# A minibinder against a Vibrio NTF2 family protein

A single tyrosine stands among the leucines, valines and isoleucines near the C-terminus of this target, a nuclear transport factor 2 (NTF2) family protein from an unclassified Vibrio. Its ring offers both a surface for packing and a hydroxyl for hydrogen bonding.

Target sequence: MEIKRVMDLYSSLSSNNLDTLSEVYHEEINFIDPLHEIHGLESLELYFSGLYENVTSCQFEFLFTQQSDRSAFLTWVMHLKHPKLNRHRTIHVNGCTHLQFEGDKVIYHRDYFDAGQMLYRQLPVLGSVLRRIDARAVK

Starting binder, 78 residues: SDPENVTDEELDKMSLKELMELLEELLRNFAKKHGDDLDKEIKKLMKEFREFKKNASEAVALIIFREAYKELVKAIKQ

The predicted pose of the binder on its target:
């Protein structure tokens, strides 16, 4: 099943296995996330190489999945550890993914994730300042 | 120009240095407009941004600081 292949890929991705992307993604893949829009498999491999550089761990907890003929939708929580992020403590990011398939390969992949949730965990002083600004606005 | 009205397109073109200057300008303009002495809090936040920048990749810091801008503007404009 095509969605399971994507989920398995998410669970095993590292800087060491990026050549397996061709087994999941179409050569003409259109990959979009809040950071970039990537066209083509070669560019996607370079993009993932940069993202997974020095990641300690990245594990996905899948909450909801639904597949129709040529598309799929997943919701997830990403559990990320990176030595240069969050003082090496685990970061939790909620997100969802929209996929479209051509044959058994993904030709369209779009990630949506809650950048605000990531923001407040990374920048607690920002959260404090935001609360102070909000308190001024309360009637 | 107007720190409260920077578009997404303009944000995407800014360097980390430009984003940090924008964030500080945004907060100091807010404090001045409302007669609120936030100098200590702004200094603490700018220190947090500098430490995050030092410890993160440029790509991650750009994303985080662009999102910080959007959240601050949202709060200020309420």
């Amino acid at each position: 099943m095509e969605i399971k292949r994507v989920m398995d890929l998410y669970s095993s991705l590292s800087s060491n296995n990026l050549d397996t992307l061709s087994e999941v993604y179409h050569e003409e893949i259109n990959f979009i996330d809040p950071l970039h829009e990537i066209h083509g498999l070669e560019s996607l491999e370079l993009y993932f190489s940069g993202l997974y550089e020095n990641v300690t761990s990245c594990q996905f907890e899948f909450l909801f999945t639904q597949q129709s003929d040529r598309s799929a939708f997943l919701t997830w929580v990403m559990h990320l550890k990176h030595p240069k992020l969050n003082r090496h403590r685990t970061i939790h990011v909620n997100g969802c993914t929209h996929l479209q398939f051509e044959g058994d390969k993904v030709i369209y992949h779009r990630d949506y994730f809650d950048a605000g949730q990531m923001l407040y965990r990374q920048l607690p002083v920002l959260g404090s300042v935001l609360r102070r600004i909000d308190a001024r606005a309360v009637k | 120009s107007d720190p409260e009205n920077v578009t997404d397109e303009e944000l995407d073109k800014m360097s980390l240095k430009e984003l940090m200057e924008l964030l500080e300008e945004l907060l100091r303009n807010f404090a001045k407009k409302h007669g609120d002495d936030l100098d200590k809090e702004i200094k603490k936040l700018m220190k947090e941004f500098r430490e995050f920048k030092k410890n993160a990749s440029e790509a991650v810091a750009l994303i985080i600081f662009r999102e910080a801008y959007k959240e601050l503007v949202k709060a200020i404009k309420q």

The structures were predictions and the outcomes were inferred from them, with nothing measured in a laboratory.

The tyrosine, Y120, belongs to a mostly helical stretch of the target that also displays L119, V125, L126, L130 and I133, along with R132 and R136. The binder approached it with helices 2, 3 and 4. Each step altered the best design so far and was compared with it.

## Helices 3 and 4 and the tyrosine

Step 1 combined E48→R and E67→N. In binder helix 3, E48 had packed on target L123 and V125 and hydrogen-bonded to the backbone of V125 and L126. In helix 4, E67 had rested on target A115. Predicted affinity fell sharply, and the pair was discarded. No reliable pose emerged. Arginine cannot accept backbone hydrogen bonds as glutamate can, but neither change could be blamed alone.

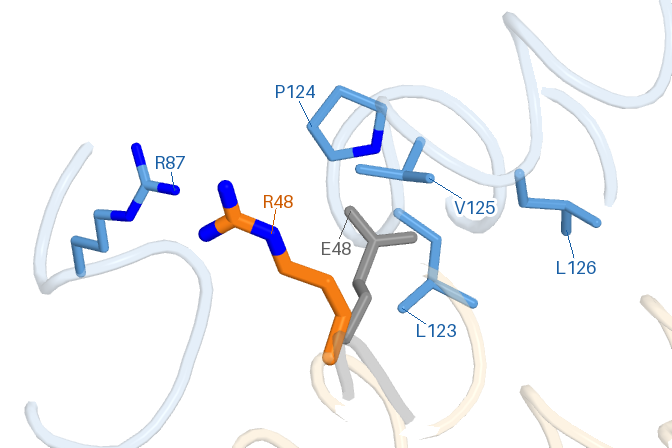
E48→R, with the variant laid onto the earlier pose near target L123, V125 and L126; old side chains are gray, new ones orange and target residues blue. The close-ups each come from a single predicted structure, whose polar contacts are dashed; the text goes by what most predictions agree on, which may be fewer bonds.

Step 2 made E67→G alone, removing the side chain that touched target A115. Predicted affinity rose, and the glycine was carried forward. The binder shifted, leaving G67 just grazing target Y120, while binder A68 packed on that tyrosine and I64 formed a backbone hydrogen bond with it. Helix 3 gave up contacts with target L85 and L123. Losing the side chain probably let helix 4 settle against Y120.

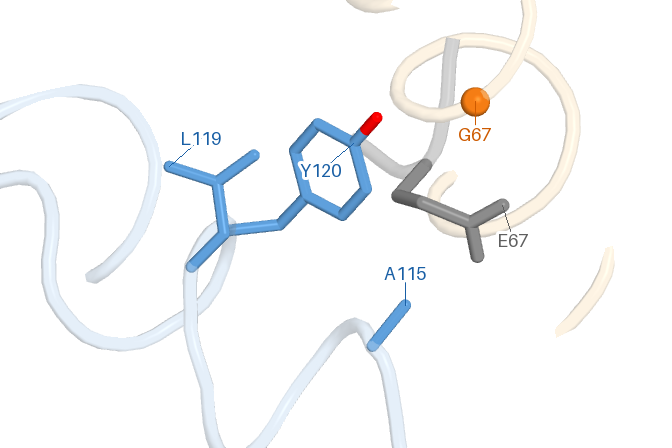
E67→G beside target A115, L119 and Y120.

Step 3 introduced V60→K in helix 4, where the valine had made no lasting contact with the target. This was predicted to boost binding and was kept. The lysine made no lasting contact either, although binder L38 now packed on target R132. The contacts offered no clear explanation.

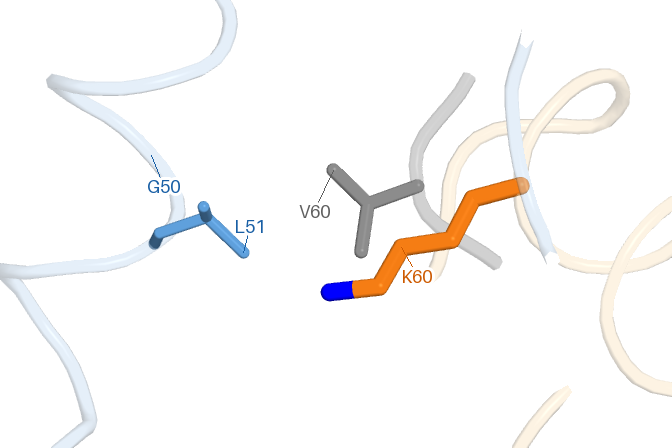
V60→K, with target G50 and L51.

Step 4 paired G67→I with Q78→R. The glycine had brushed target Y120, and the binder's terminal Q78 had made a backbone hydrogen bond with target R136. The pair was predicted to be strongly deleterious and was dropped. I67 packed on target L35, A115 and L119, and R78 formed a salt bridge with target D134. However, the pose moved, and binder I64, A68 and E71 all lost interactions with Y120, which the new contacts apparently could not replace.

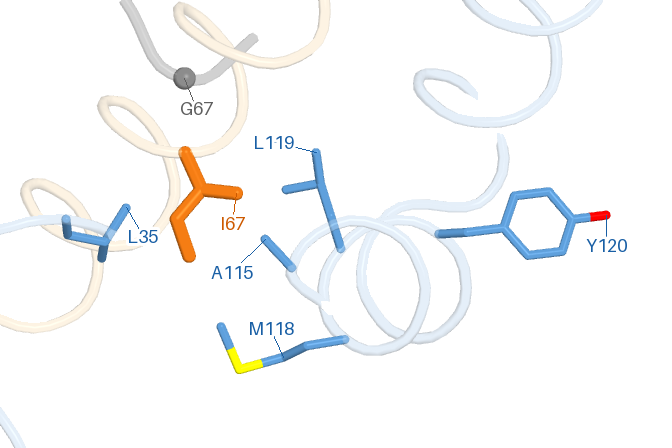
G67→I among target L35, A115, L119 and Y120.

## Aromatic contacts and the arginine edge

Step 5 made F30→Y and I64→F. In helix 2, F30 had packed on target I133 and R136, while I64 held only its backbone hydrogen bond with target Y120. Together they were predicted to be beneficial, and both were retained. Y30 stayed on I133 and hydrogen-bonded to R136. F64 kept the backbone bond and packed on target L119, Y120 and L123. Binder H34 also gained a hydrogen bond to R136, and Q78 reached target D134 and A137. Either the added hydroxyl or the broad ring could have helped.

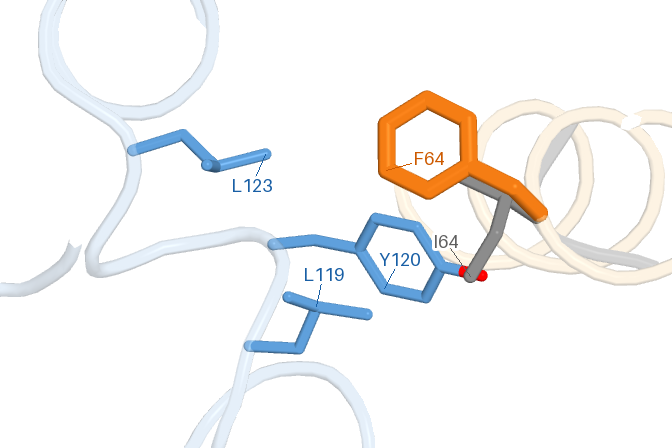
I64→F with target L119, Y120 and L123.

Step 6 tested H34→W in helix 2, where histidine had both packed on target R136 and hydrogen-bonded to it. The change was predicted to be neutral, so histidine stayed. Tryptophan preserved only the packing, suggesting that the bond was dispensable or that the larger ring compensated.

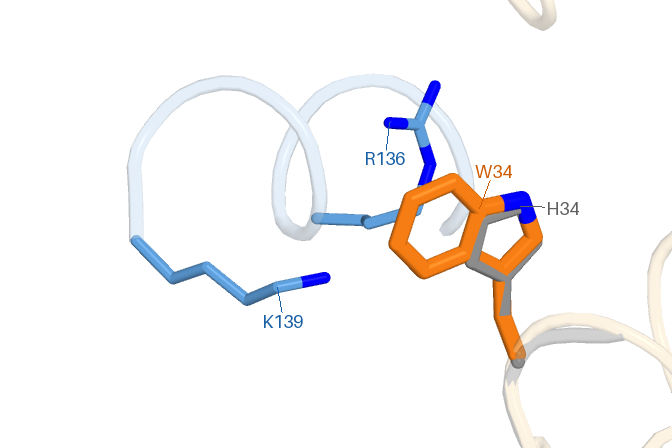
H34→W near target R136 and K139.

## The face of helix 4

Step 7 combined P3→V, in a loop with no persistent target contact, and A68→V, where alanine had packed on target Y120. Predicted affinity hardly moved, and neither was adopted. V3 stayed out of the interface. V68 touched both Y120 and target L126, but binder L72 lost L126, so one contact may simply have replaced another.

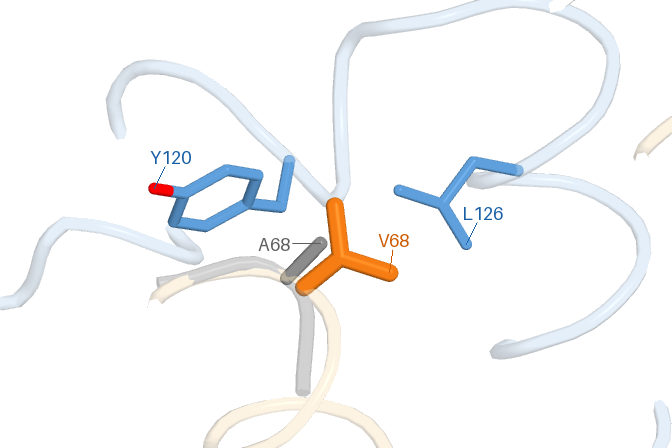
A68→V beside target Y120 and L126.

Step 8 made I63→M, replacing a side chain that lay against target L35 and H36. This was predicted to diminish binding, and isoleucine remained. Methionine touched the same two residues, so the contacts did not explain the loss. Its flexible chain may have fitted less snugly than the branched isoleucine.

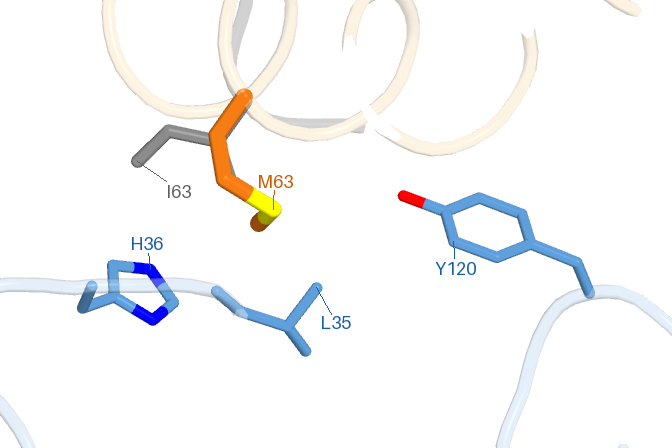
I63→M with target L35, H36 and Y120.

In step 9, F64→V removed the ring that packed on target L119, Y120 and L123. Predicted affinity fell steeply, and the change was rejected. Valine kept the backbone hydrogen bond with Y120 but none of the packing, and binder H34 lost its bond to target R136. Like the earlier isoleucine in this pose, valine seemed unable to span the hydrophobic patch.

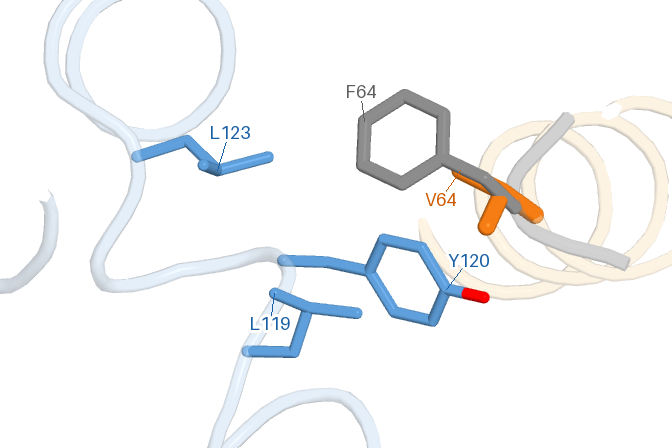
F64→V facing target L119, Y120 and L123.

## Helix 2 and its neighbors

Step 10 tried H34→Q at the histidine that lay against target R136 and hydrogen-bonded to it. Predicted binding was essentially unchanged, and the best design so far stood. Glutamine packed on R136 without the bond, and binder Q78 let go of target D134 and A137. These peripheral interactions appeared to contribute little.

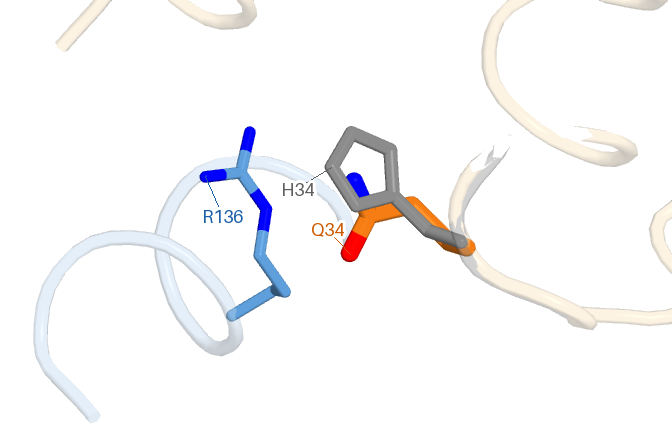
H34→Q beside target R136.

Step 11 made G67→I by itself, at the glycine that skimmed target Y120. It was predicted to diminish binding greatly, so glycine stayed. Isoleucine packed on target L35 and L119, and the binder shifted. F64 lost both its packing and its backbone bond with Y120, and Y30 lost its bond to target R136. New contacts from binder D36 and E48 did not make up for this. As in step 4, bulk here probably pried helix 4 off the tyrosine.

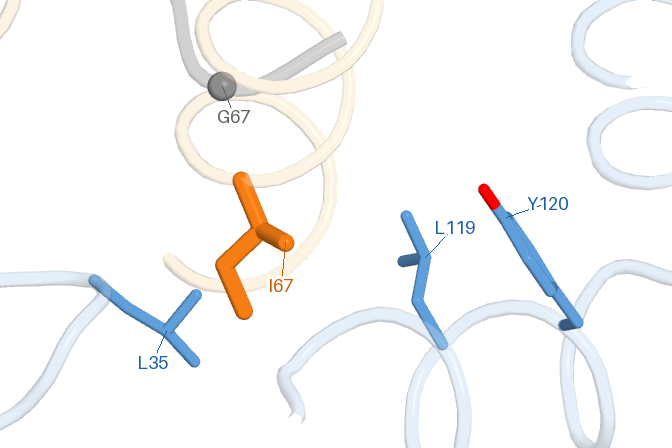
G67→I with target L35, L119 and Y120.

Step 12 joined L27→K and L45→I. In helix 2, L27 had lightly touched target V129 and I133, and in helix 3, L45 had packed on target V125 and L126. The predicted effect was severely deleterious, and both leucines were kept. The variant had no trustworthy pose. A charge beside hydrophobic residues or a β-branched side chain in the helix might have disturbed packing, but their effects could not be separated.

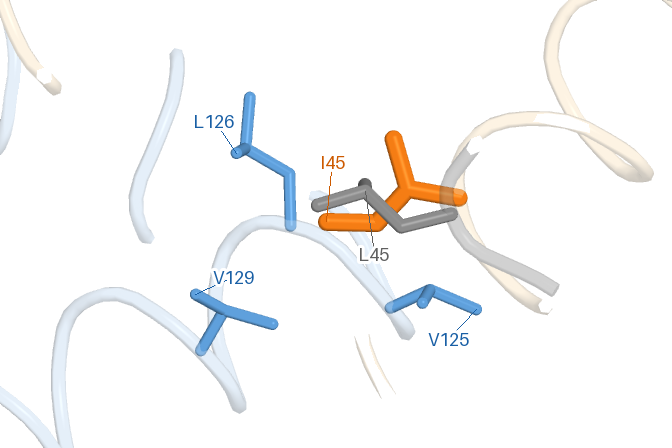
L45→I near target V125, L126 and V129.

Step 13 made H34→F, replacing the polar ring that packed on and hydrogen-bonded to target R136. Predicted affinity held about level, and the change was not taken up. Phenylalanine kept just the packing. With tryptophan and glutamine behaving alike, the position seemed tolerant of quite different chemistry.

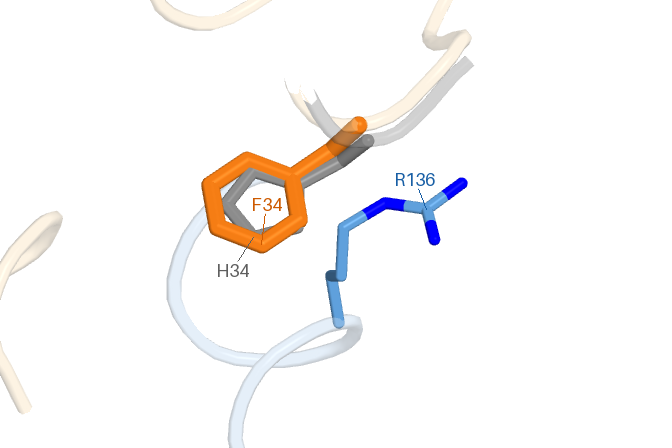
H34→F next to target R136.

## The leucine-rich surface and its borders

Step 14 combined A68→F and L72→T. The alanine had packed on target Y120, and the leucine on target L126 and L130. Predicted affinity fell markedly, and the pair was set aside. F68 reached Y120, L126, V129 and L130 of the target, whereas T72 only grazed L130 and I133. Binder K44 and L45 both lost target V125. The ring may have crowded helix 3 away, or the small, polar threonine may have left hydrophobic surface uncovered.

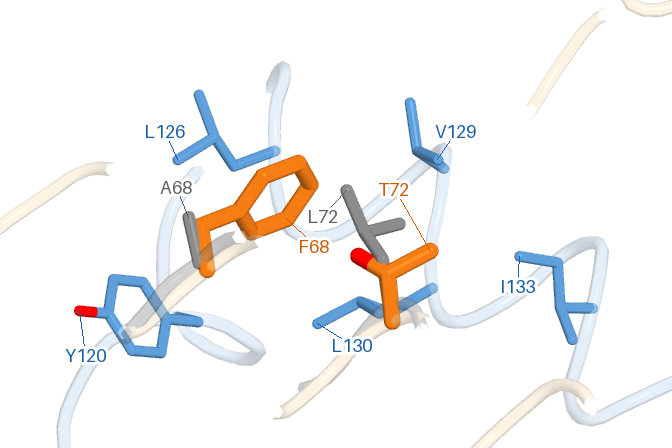
A68→F and L72→T with target Y120, L126, V129, L130 and I133.

Step 15 tested L45→Q, at the leucine resting on target V125 and L126. The prediction was neutral, and leucine remained. Glutamine retained both contacts and hydrogen-bonded to the L126 backbone, which may have offset its greater polarity. Binder F49 gained a contact with L126, while L38 lost target R132.

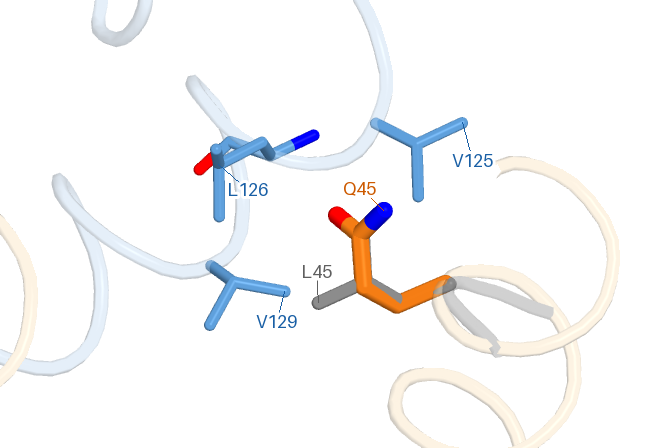
L45→Q beside target V125, L126 and V129.

Step 16 made I63→A, shortening the side chain that packed on target L35 and H36. Predicted affinity fell, so the change was discarded. Alanine made only glancing contact with L35, H36 and Y120 of the target, and binder H34 lost its bond to R136. Taken with methionine, this suggested that both size and shape mattered here.

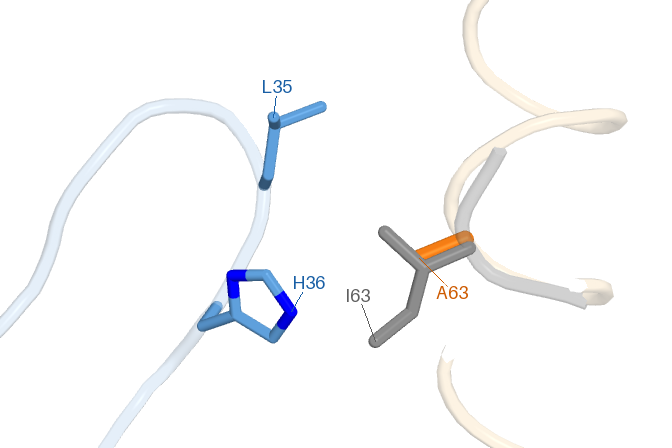
I63→A opposite target L35 and H36.

Step 17 paired D37→A with E48→K. The loop residue D37 had made faint contact with target R132, and E48 had packed on target V125. This was predicted to diminish binding substantially and was rejected. Neither replacement held a lasting target contact, the pose shifted, and binder Y30 lost its bond to target R136. Making the binder more positive may have suited this arginine-rich site poorly, though position 48 was never changed alone.

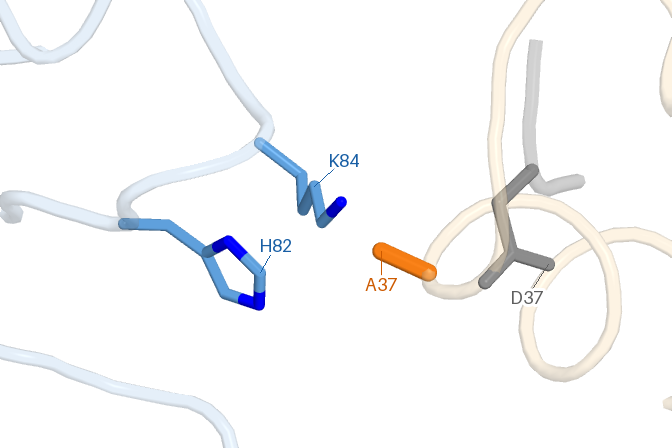
D37→A, with the old binder laid onto the new pose, and target H82 and K84.

## The design and its site

The best design overall came from step 5 and carried F30→Y, V60→K, I64→F and E67→G. Its predicted affinity was far above that of the start, and its interface was modelled with confidence.

Final binder: SDPENVTDEELDKMSLKELMELLEELLRNYAKKHGDDLDKEIKKLMKEFREFKKNASEAKALIFFRGAYKELVKAIKQ

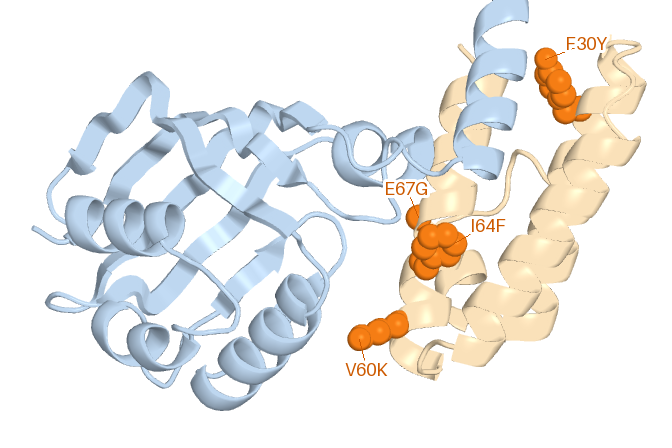
The final complex, with the target pale blue, the binder pale orange and side chains that differ from the start as orange spheres.

The predictions favored a binder whose helix 4 lay close against target Y120. That called for glycine at binder position 67, phenylalanine at 64 to cover target L119, Y120 and L123, and a small residue at 68. Isoleucine at 63 suited target L35 and H36, while binder L72, A75 and I76 covered the surface formed by target L126, L130 and I133.

Around this core, the favored design placed Y30 against target I133 and R136, and paired binder D36 and E41 with target R132, E71 with R121, and K74 with D114, although those salt bridges were not tested directly. Lysine was preferred to valine at 60 for unclear reasons. Position 34 accepted varied side chains, and 45 took leucine or glutamine.

The predictions argued against bulk at 67, a small side chain at 64, and methionine or alanine at 63. With less certainty, because the changes came in pairs, they also discouraged a positive charge at 27 or 48 and a large ring at 68 combined with a small polar residue at 72.